# Fitting a nanobody to a strand and its neighboring helices on a DUF3168 protein

A protein surface that mixes charged and nonpolar side chains poses a chemical problem: a binder must cover the nonpolar parts without leaving buried charges or backbone groups unpaired. The target here, a DUF3168 domain-containing protein from Aeromonas, presents such a surface where a strand runs beside helices.

Target sequence: MIEAAIIKTIKTCYSNAYLGFLPEGTSNGVVVSVLSTRALPLLKRTELRRRDAIINLKIFGASVIEAKDIQHKLMRLFDGVKIDVDARGYRYEMVINVVNANDMFLGTDKFSQLDISVIYYEYPII

Starting nanobody sequence: QVQLVETGGGLVQAGGSLRLSCAASGRTSDVLDYAWFRQAPGTEREFVALINTYGTTNYADSVKGRFVISRDNDKNMAYLQMNSLKSEDTAIYYCGAAKRIILRPEIGPSLFDYWGQGTQVTVSS

Predicted complex (target, then binder):
């Protein structure tokens, strides 16, 4: 699943990355979720399917400054970058762009966030 | 756009050490990963070591525990410390650089966008 590839990539520069929600007893970290997915039809039946995903990253820090610092690191990690990664029995070839950055510091939940566009191929590892 | 120059090759006795350097110049902001490959006569270019932009390393089994890759991002340099050299380590060593982050165990030369001209390492018995 593409979220595993994204989490593995985030962990090269920030260790606290999680799928869907923060673990119990954890107040800080980056939460990865898929907003939308799309597979392009292939002209030939046996070819790899190119996939498009929009992935949301919610960034919970100990302070506003820490959350913004992590957001900046992740923007530099993902904007206009090619990434080849193996995750959970699949090989991913990804091209990633940052498509939205905002903050939600007003209200009960306070976080920075990013939306990234991921164009990718997914290969099973034999 | 990016030029890579290897230095530090030479003749060394078995059991000895060498340190290779790779200097990147030009559009160095494009460089994310550095790798060392080597090629002996009559063989294909063989992966030796990789270091990504965040310092994560990967090594070929044949050099694990003997070779150490490192980098200095401020100087646009990559290094290969080669210890406990064997005659089998005799080859031309090439520095490669990639415009991508590589997080997979199988690392071939096609993943790399820039190459140096190589430096000879010769290990005598």
């Amino acid at each position: 699943m593409i979220e595993a590839a994204i989490i593995k990539t985030i962990k090269t520069c920030y260790s606290n990355a999680y799928l869907g929600f923060l673990p119990e007893g954890t107040s800080n970290g980056v939460v990865v979720s898929v907003l939308s997915t799309r597979a392009l039809p292939l002209l030939k039946r046996t070819e790899l399917r190119r996939r498009d995903a929009i992935i949301n990253l919610k960034i919970f820090g100990a302070s506003v400054i820490e959350a913004k610092d992590i957001q900046h690191k992740l923007m530099r990690l993902f904007d206009g970058v090619k990434i080849d990664v193996d995750a959970r029995g699949y090989r991913y070839e990804m091209v990633i762009n940052v498509v939205n950055a905002n903050d939600m510091f007003l209200g009960t939940d306070k976080f920075s966030q990013l939306d990234i566009s991921v164009i990718y191929y997914e290969y099973p590892i034999i | 756009q990016v030029q890579l120059v290897e230095t530090g090759g030479g003749l060394v006795q078995a059991g000895g050490s060498l340190r290779l350097s790779c200097a990147a110049s030009g559009r160095t902001s494009d460089v994310l990963d550095y790798a060392w490959f080597r090629q002996a006569p009559g063989t294909e270019r063989e992966f030796v070591a990789l270091i990504n932009t965040y310092g994560t390393t990967n090594y070929a089994d044949s050099v694990k525990g003997r070779f150490v890759i490192s980098r200095d991002n401020d100087k646009n340099m990559a290094y290969l410390q080669m210890n406990s050299l064997k005659s089998e380590d005799t080859a031309i060593y090439y520095c490669g650089a990639a415009k991508r982050i590589i997080l997979r165990p199988e690392i071939g030369p096609s993943l790399f966008d820039y190459w140096g001209q190589g430096t000879q390492v010769t290990v005598s018995s």

Residues are numbered sequentially along each chain, not by an antibody convention. All structures and outcomes come from computation, and none has been measured experimentally.

In the starting model, the nanobody's CDR3 loop forms backbone hydrogen bonds with target K82, D84 and D86, which alternate along the strand with the nonpolar V81, I83 and V85. Binder Y54, in CDR2, rests against L77 in a target helix. Each design makes one substitution in the running best and is compared with it.

## Design 1: R104A

Binder R104, in CDR3, forms a salt bridge with target D84 and lies against D86 and the similarly charged R91. Alanine cuts the side chain back to a methyl group.

The modelled interaction gets much weaker, and the starting design remains the running best. The variant cannot be placed reliably on the target, which suggests that arginine's contacts outweigh any repulsion from R91.

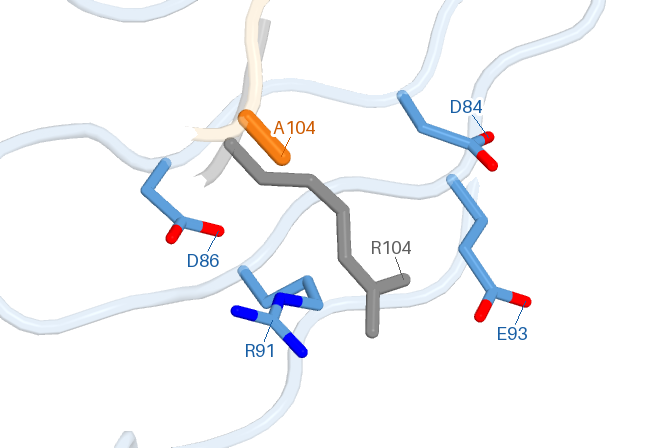
R104A near target D84, D86, R91 and E93, with the old side chain in gray, the new one in orange and target residues in blue. These views use one predicted model apiece and draw its polar contacts as dashes; some don't hold up in repeat predictions, and the text doesn't count them.

## Design 2: R104D

Aspartate puts a short, negative side chain in place of the same arginine, the partner of target D84.

This is predicted to weaken binding greatly, and R104 stays. No dependable binding geometry emerges. Repulsion from target D84 and D86 is plausible, although the alanine result suggests that losing arginine is damaging enough.

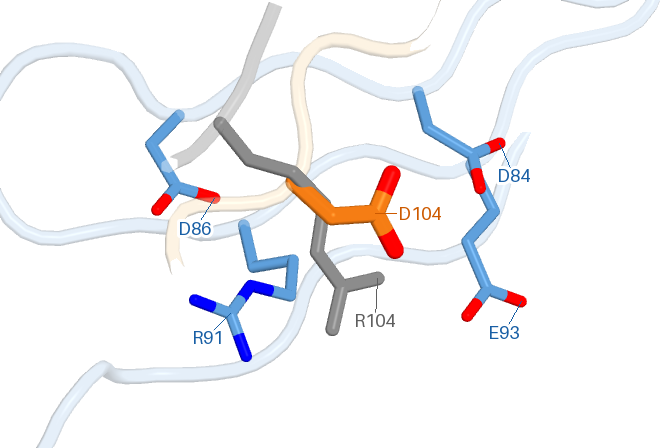
R104D superimposed on the earlier design's pose, with target D84, D86, R91 and E93.

## Design 3: L103Y

Binder L103, in CDR3, nestles against target T9, T12 and V85 while its backbone pairs with D84 and D86. Tyrosine introduces a longer, aromatic side chain.

Predicted binding falls sharply, so leucine is retained. The variant's placement is too uncertain to assign contacts. A rigid ring may not fit between helix and strand without disturbing the backbone pairing.

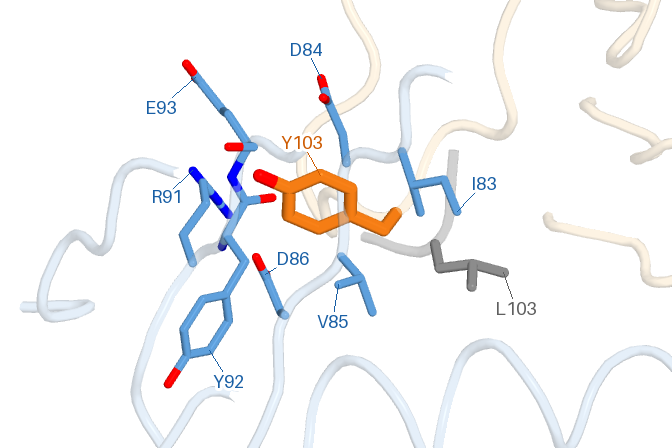
L103Y overlaid on the earlier design's pose, with target I83 to D86 and R91 to E93.

## Design 4: I101L

Binder I101, in CDR3, touches target V81 and I83 and makes backbone hydrogen bonds with K82 and D84. Leucine moves the side chain's branch one carbon outward.

The substitution is predicted to boost binding and joins the running best. L101 keeps the hydrogen bonds and the I83 contact, though not the one with V81. No added contact explains the gain; leucine's shape may simply fit more comfortably.

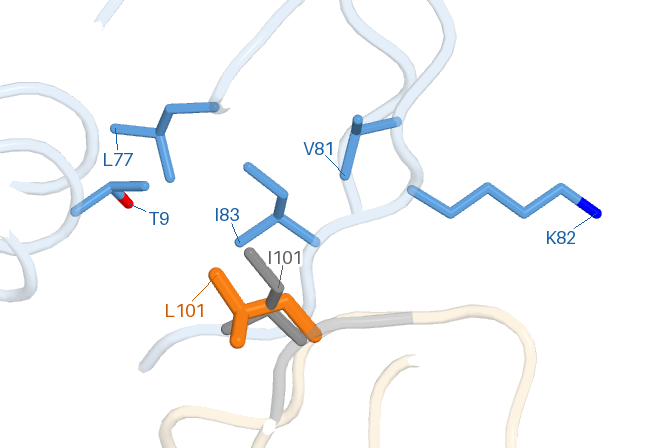
I101L among target T9, L77, V81, K82 and I83.

## Design 5: P105D

In the running best, CDR3 residue P105 only grazes target D86. Aspartate adds a negative charge and frees the backbone nitrogen from proline's ring.

The modelled interaction gets stronger, and P105D is carried forward. D105 makes a backbone hydrogen bond to target D86, despite their like charges. Binder R104 now presses against target D84 as well as pairing with its charge. Binder R100 loses its close charge approach to target K82, while binder E106 loses its salt bridge to target R91. The new hydrogen bond and a resettled loop probably outweigh the costs.

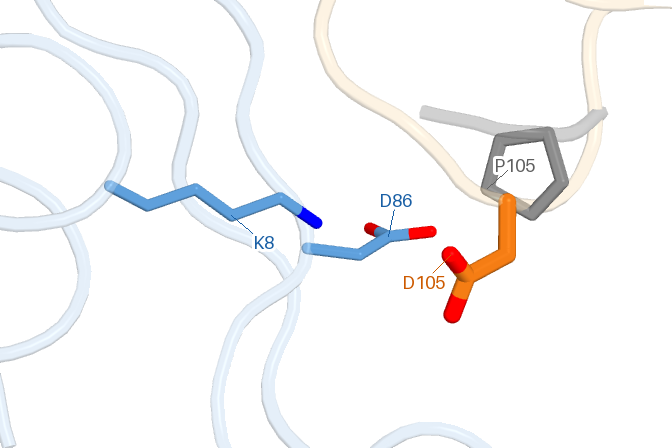
P105D beside target K8 and D86.

## Design 6: R100F

Binder R100, in CDR3, lies along target K82 and forms a salt bridge with D84. Phenylalanine offers bulk without charge.

The change is predicted to diminish binding severely and is dropped. F100 contacts both target residues, and binder D105 gains a salt bridge to target K8. These apparently cannot replace arginine's charge pairing, and a nonpolar ring may shield D84 unfavorably from water.

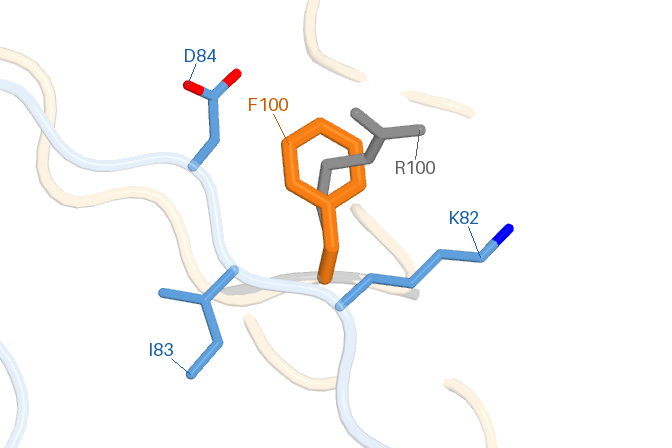
R100F with target K82, I83 and D84.

## Design 7: E106Y

CDR3 residue E106 now makes only glancing contact with target D86 and R91. Tyrosine exchanges its carboxylate for a neutral ring.

Predicted binding is essentially unchanged, and the running best keeps glutamate. Y106 is just as peripheral, while the positive charges of binder R100 and target K82 draw close again. Position 106 seems to contribute little at this stage.

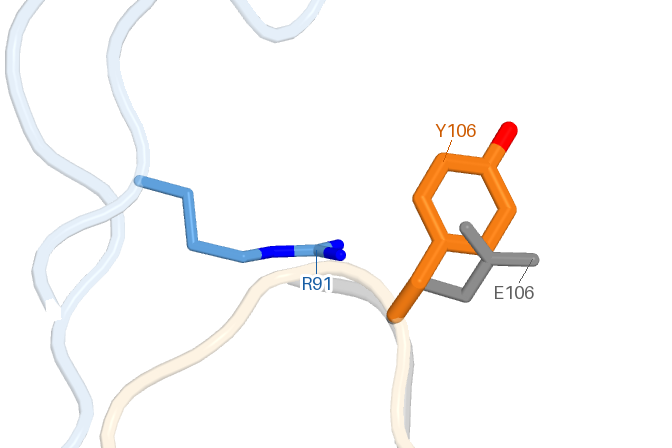
E106Y near target R91.

## Design 8: I102R

Binder I102, in CDR3, brushes target D84. Arginine places a long, positive side chain near that carboxylate.

The modelled interaction becomes far weaker, so I102 stays. R102 does lie against D84 and form a salt bridge with it. Binder N52 and T56 also gain hydrogen bonds to the backbone of target T12, and binder D105 pairs with target K8. However, binder L101 loses its backbone hydrogen bond to target K82. The loop may be pulled out of alignment with the strand, at a cost the added contacts cannot repay.

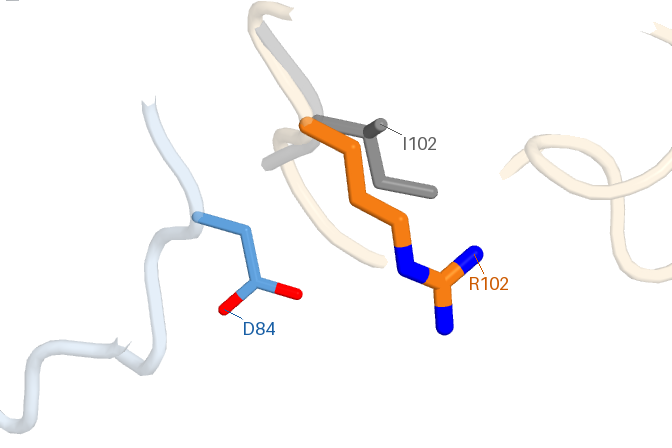
I102R beside target D84.

## Design 9: R104K

Binder R104 contacts target D84, D86 and R91, with a salt bridge to D84. Lysine preserves the charge but replaces the flat guanidinium group with a compact amine.

The substitution is predicted to weaken binding greatly and is not kept. Once more, the complex has no trustworthy arrangement. Taken with alanine and aspartate, this implies that the site needs arginine's reach, flat shape or hydrogen bonding pattern, and that charge alone is insufficient.

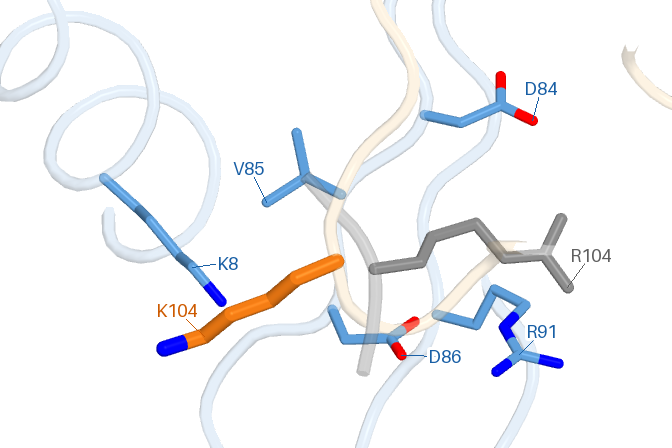
R104K superimposed on the earlier design's pose, with target K8, D84, V85, D86 and R91.

## Design 10: R100G

Glycine removes the side chain with which binder R100 rests on target K82 and pairs with D84.

The modelled interaction gets weaker, and arginine remains. G100 scarcely reaches K82 and has no salt bridge. Both replacements at this position point to the value of the charge pair. Glycine may cost less than phenylalanine because it leaves D84 open to water.

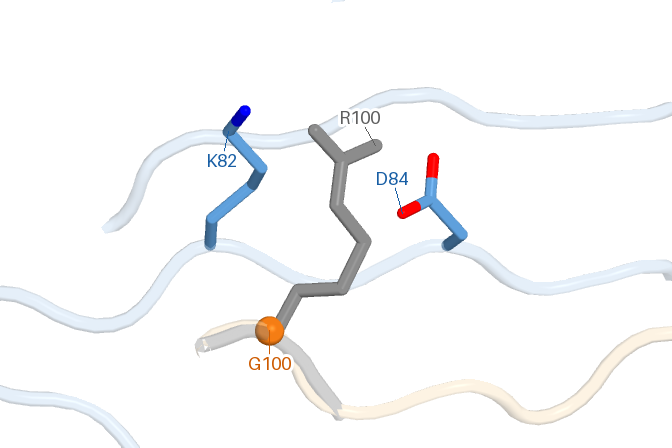
R100G with target K82 and D84.

## Design 11: T56G

Binder T56, in CDR2, sits at the fringe of the interface, just reaching target T12. Glycine deletes its side chain.

The modelled interaction holds about steady, and the running best is unchanged. G56 has no persistent contact with the target, so threonine's light touch probably adds little.

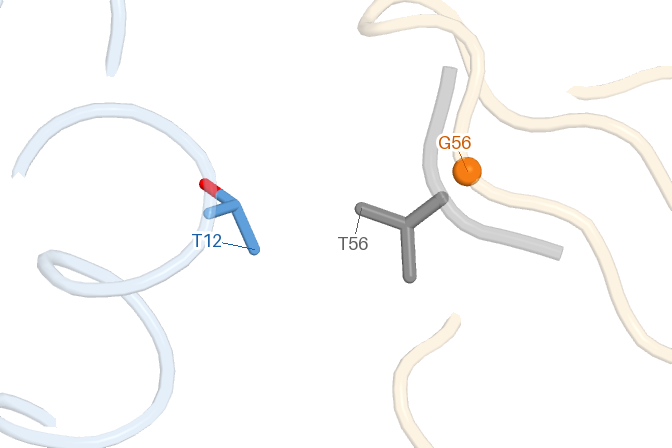
T56G near target T12.

## Design 12: L101I

Binder L101 contacts target I83 and pairs with the backbone of K82 and D84. Isoleucine restores the starting residue, now in the presence of binder D105.

The reversal is predicted to diminish binding, so leucine stays. I101 has the same partners, and the contacts therefore do not explain the difference. The agreement with design 4 suggests that branching next to the backbone suits this position less well.

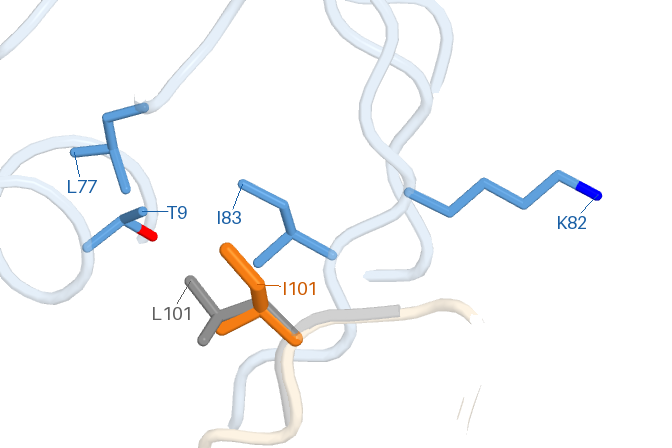
L101I among target T9, L77, K82 and I83.

## Design 13: Y54W

In the running best, CDR2 residue Y54 leans on C13 and L77 in the target's helices. Tryptophan supplies a larger, fused ring system.

This is predicted to strengthen binding, and the design becomes the running best. W54 keeps those contacts and extends to target T12, K73 and R76. Its broad face probably covers more of the helical surface, where even lysine and arginine offer nonpolar stretches of side chain.

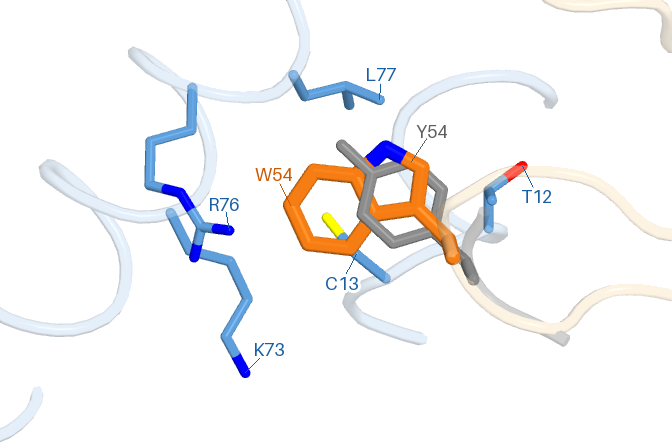
Y54W with target T12, C13, K73, R76 and L77.

## Design 14: L111I

Binder L111, late in CDR3, has only marginal contact with target D84. Isoleucine shifts its branch toward the backbone.

Binding is predicted to stay about the same, and leucine is retained. I111 makes no consistent target contact. The same exchange matters at binder position 101, presumably because that residue lies within the paired segment.

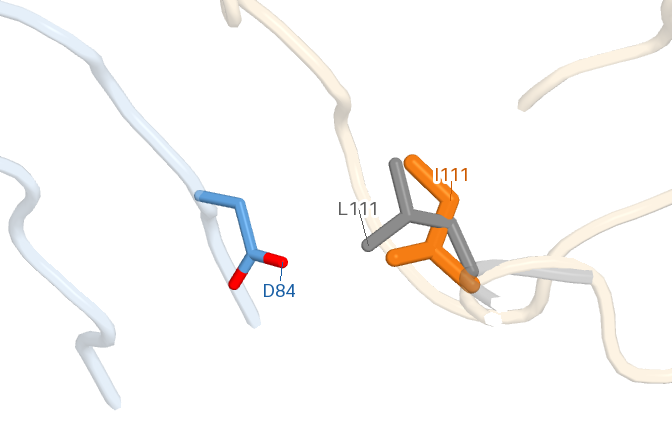
L111I near target D84.

## Design 15: I102L

Binder I102 lightly touches target D84. Leucine changes its shape while preserving size and nonpolar character.

There is no appreciable change in the modelled interaction, and the running best keeps isoleucine. L102 sits more closely against D84, and binder N52 and T56 gain hydrogen bonds to target T12. These additions may merely replace interactions with water, leaving no net benefit.

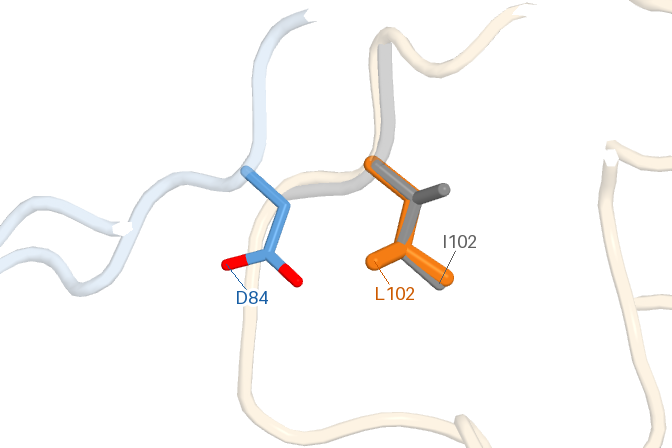
I102L beside target D84.

## The resulting nanobody: Y54W, I101L and P105D

The best design overall is design 13, which carries Y54W, I101L and P105D. It is predicted to bind much more strongly than the starting nanobody, and its interface is modelled with confidence. In this complex, target K8 also forms a salt bridge with binder D105 and a hydrogen bond with the backbone of binder L103.

Final nanobody sequence: QVQLVETGGGLVQAGGSLRLSCAASGRTSDVLDYAWFRQAPGTEREFVALINTWGTTNYADSVKGRFVISRDNDKNMAYLQMNSLKSEDTAIYYCGAAKRLILRDEIGPSLFDYWGQGTQVTVSS

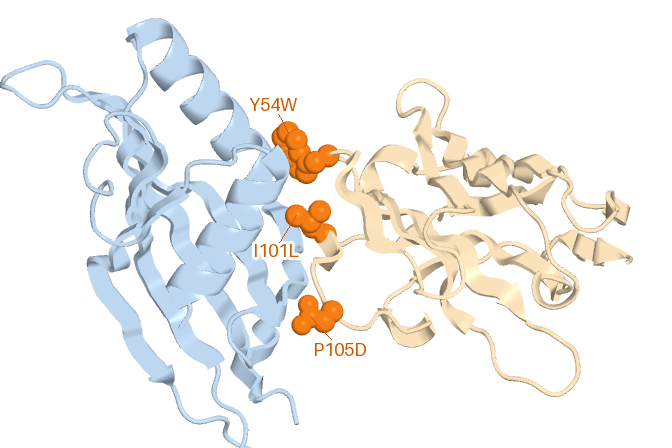
The whole final complex, with the target in pale blue, the binder in pale orange and the side chains from Y54W, I101L and P105D as orange spheres.

## What this target wants from a binder

The predictions favor a CDR3 whose backbone, at positions 101 and 103, pairs with target K82, D84 and D86. Leucine is the preferred side chain among those tried at both positions, meeting target I83 from 101 and target T9 and V85 from 103. Arginines at binder positions 100 and 104 both pair with target D84. At binder position 105, aspartate is favored over proline, offering a backbone hydrogen bond to target D86 and a partner for target K8. In CDR2, a broad aromatic side chain at 54 covers the target's helices.

The predictions argue against replacing either arginine, even with lysine at 104, and against tyrosine at 103 or isoleucine at 101. They also disfavor arginine at 102, whose extra salt bridge comes with a loss of backbone pairing. The substitutions tried at peripheral binder positions 56, 106 and 111, like leucine at 102, make little difference to predicted binding.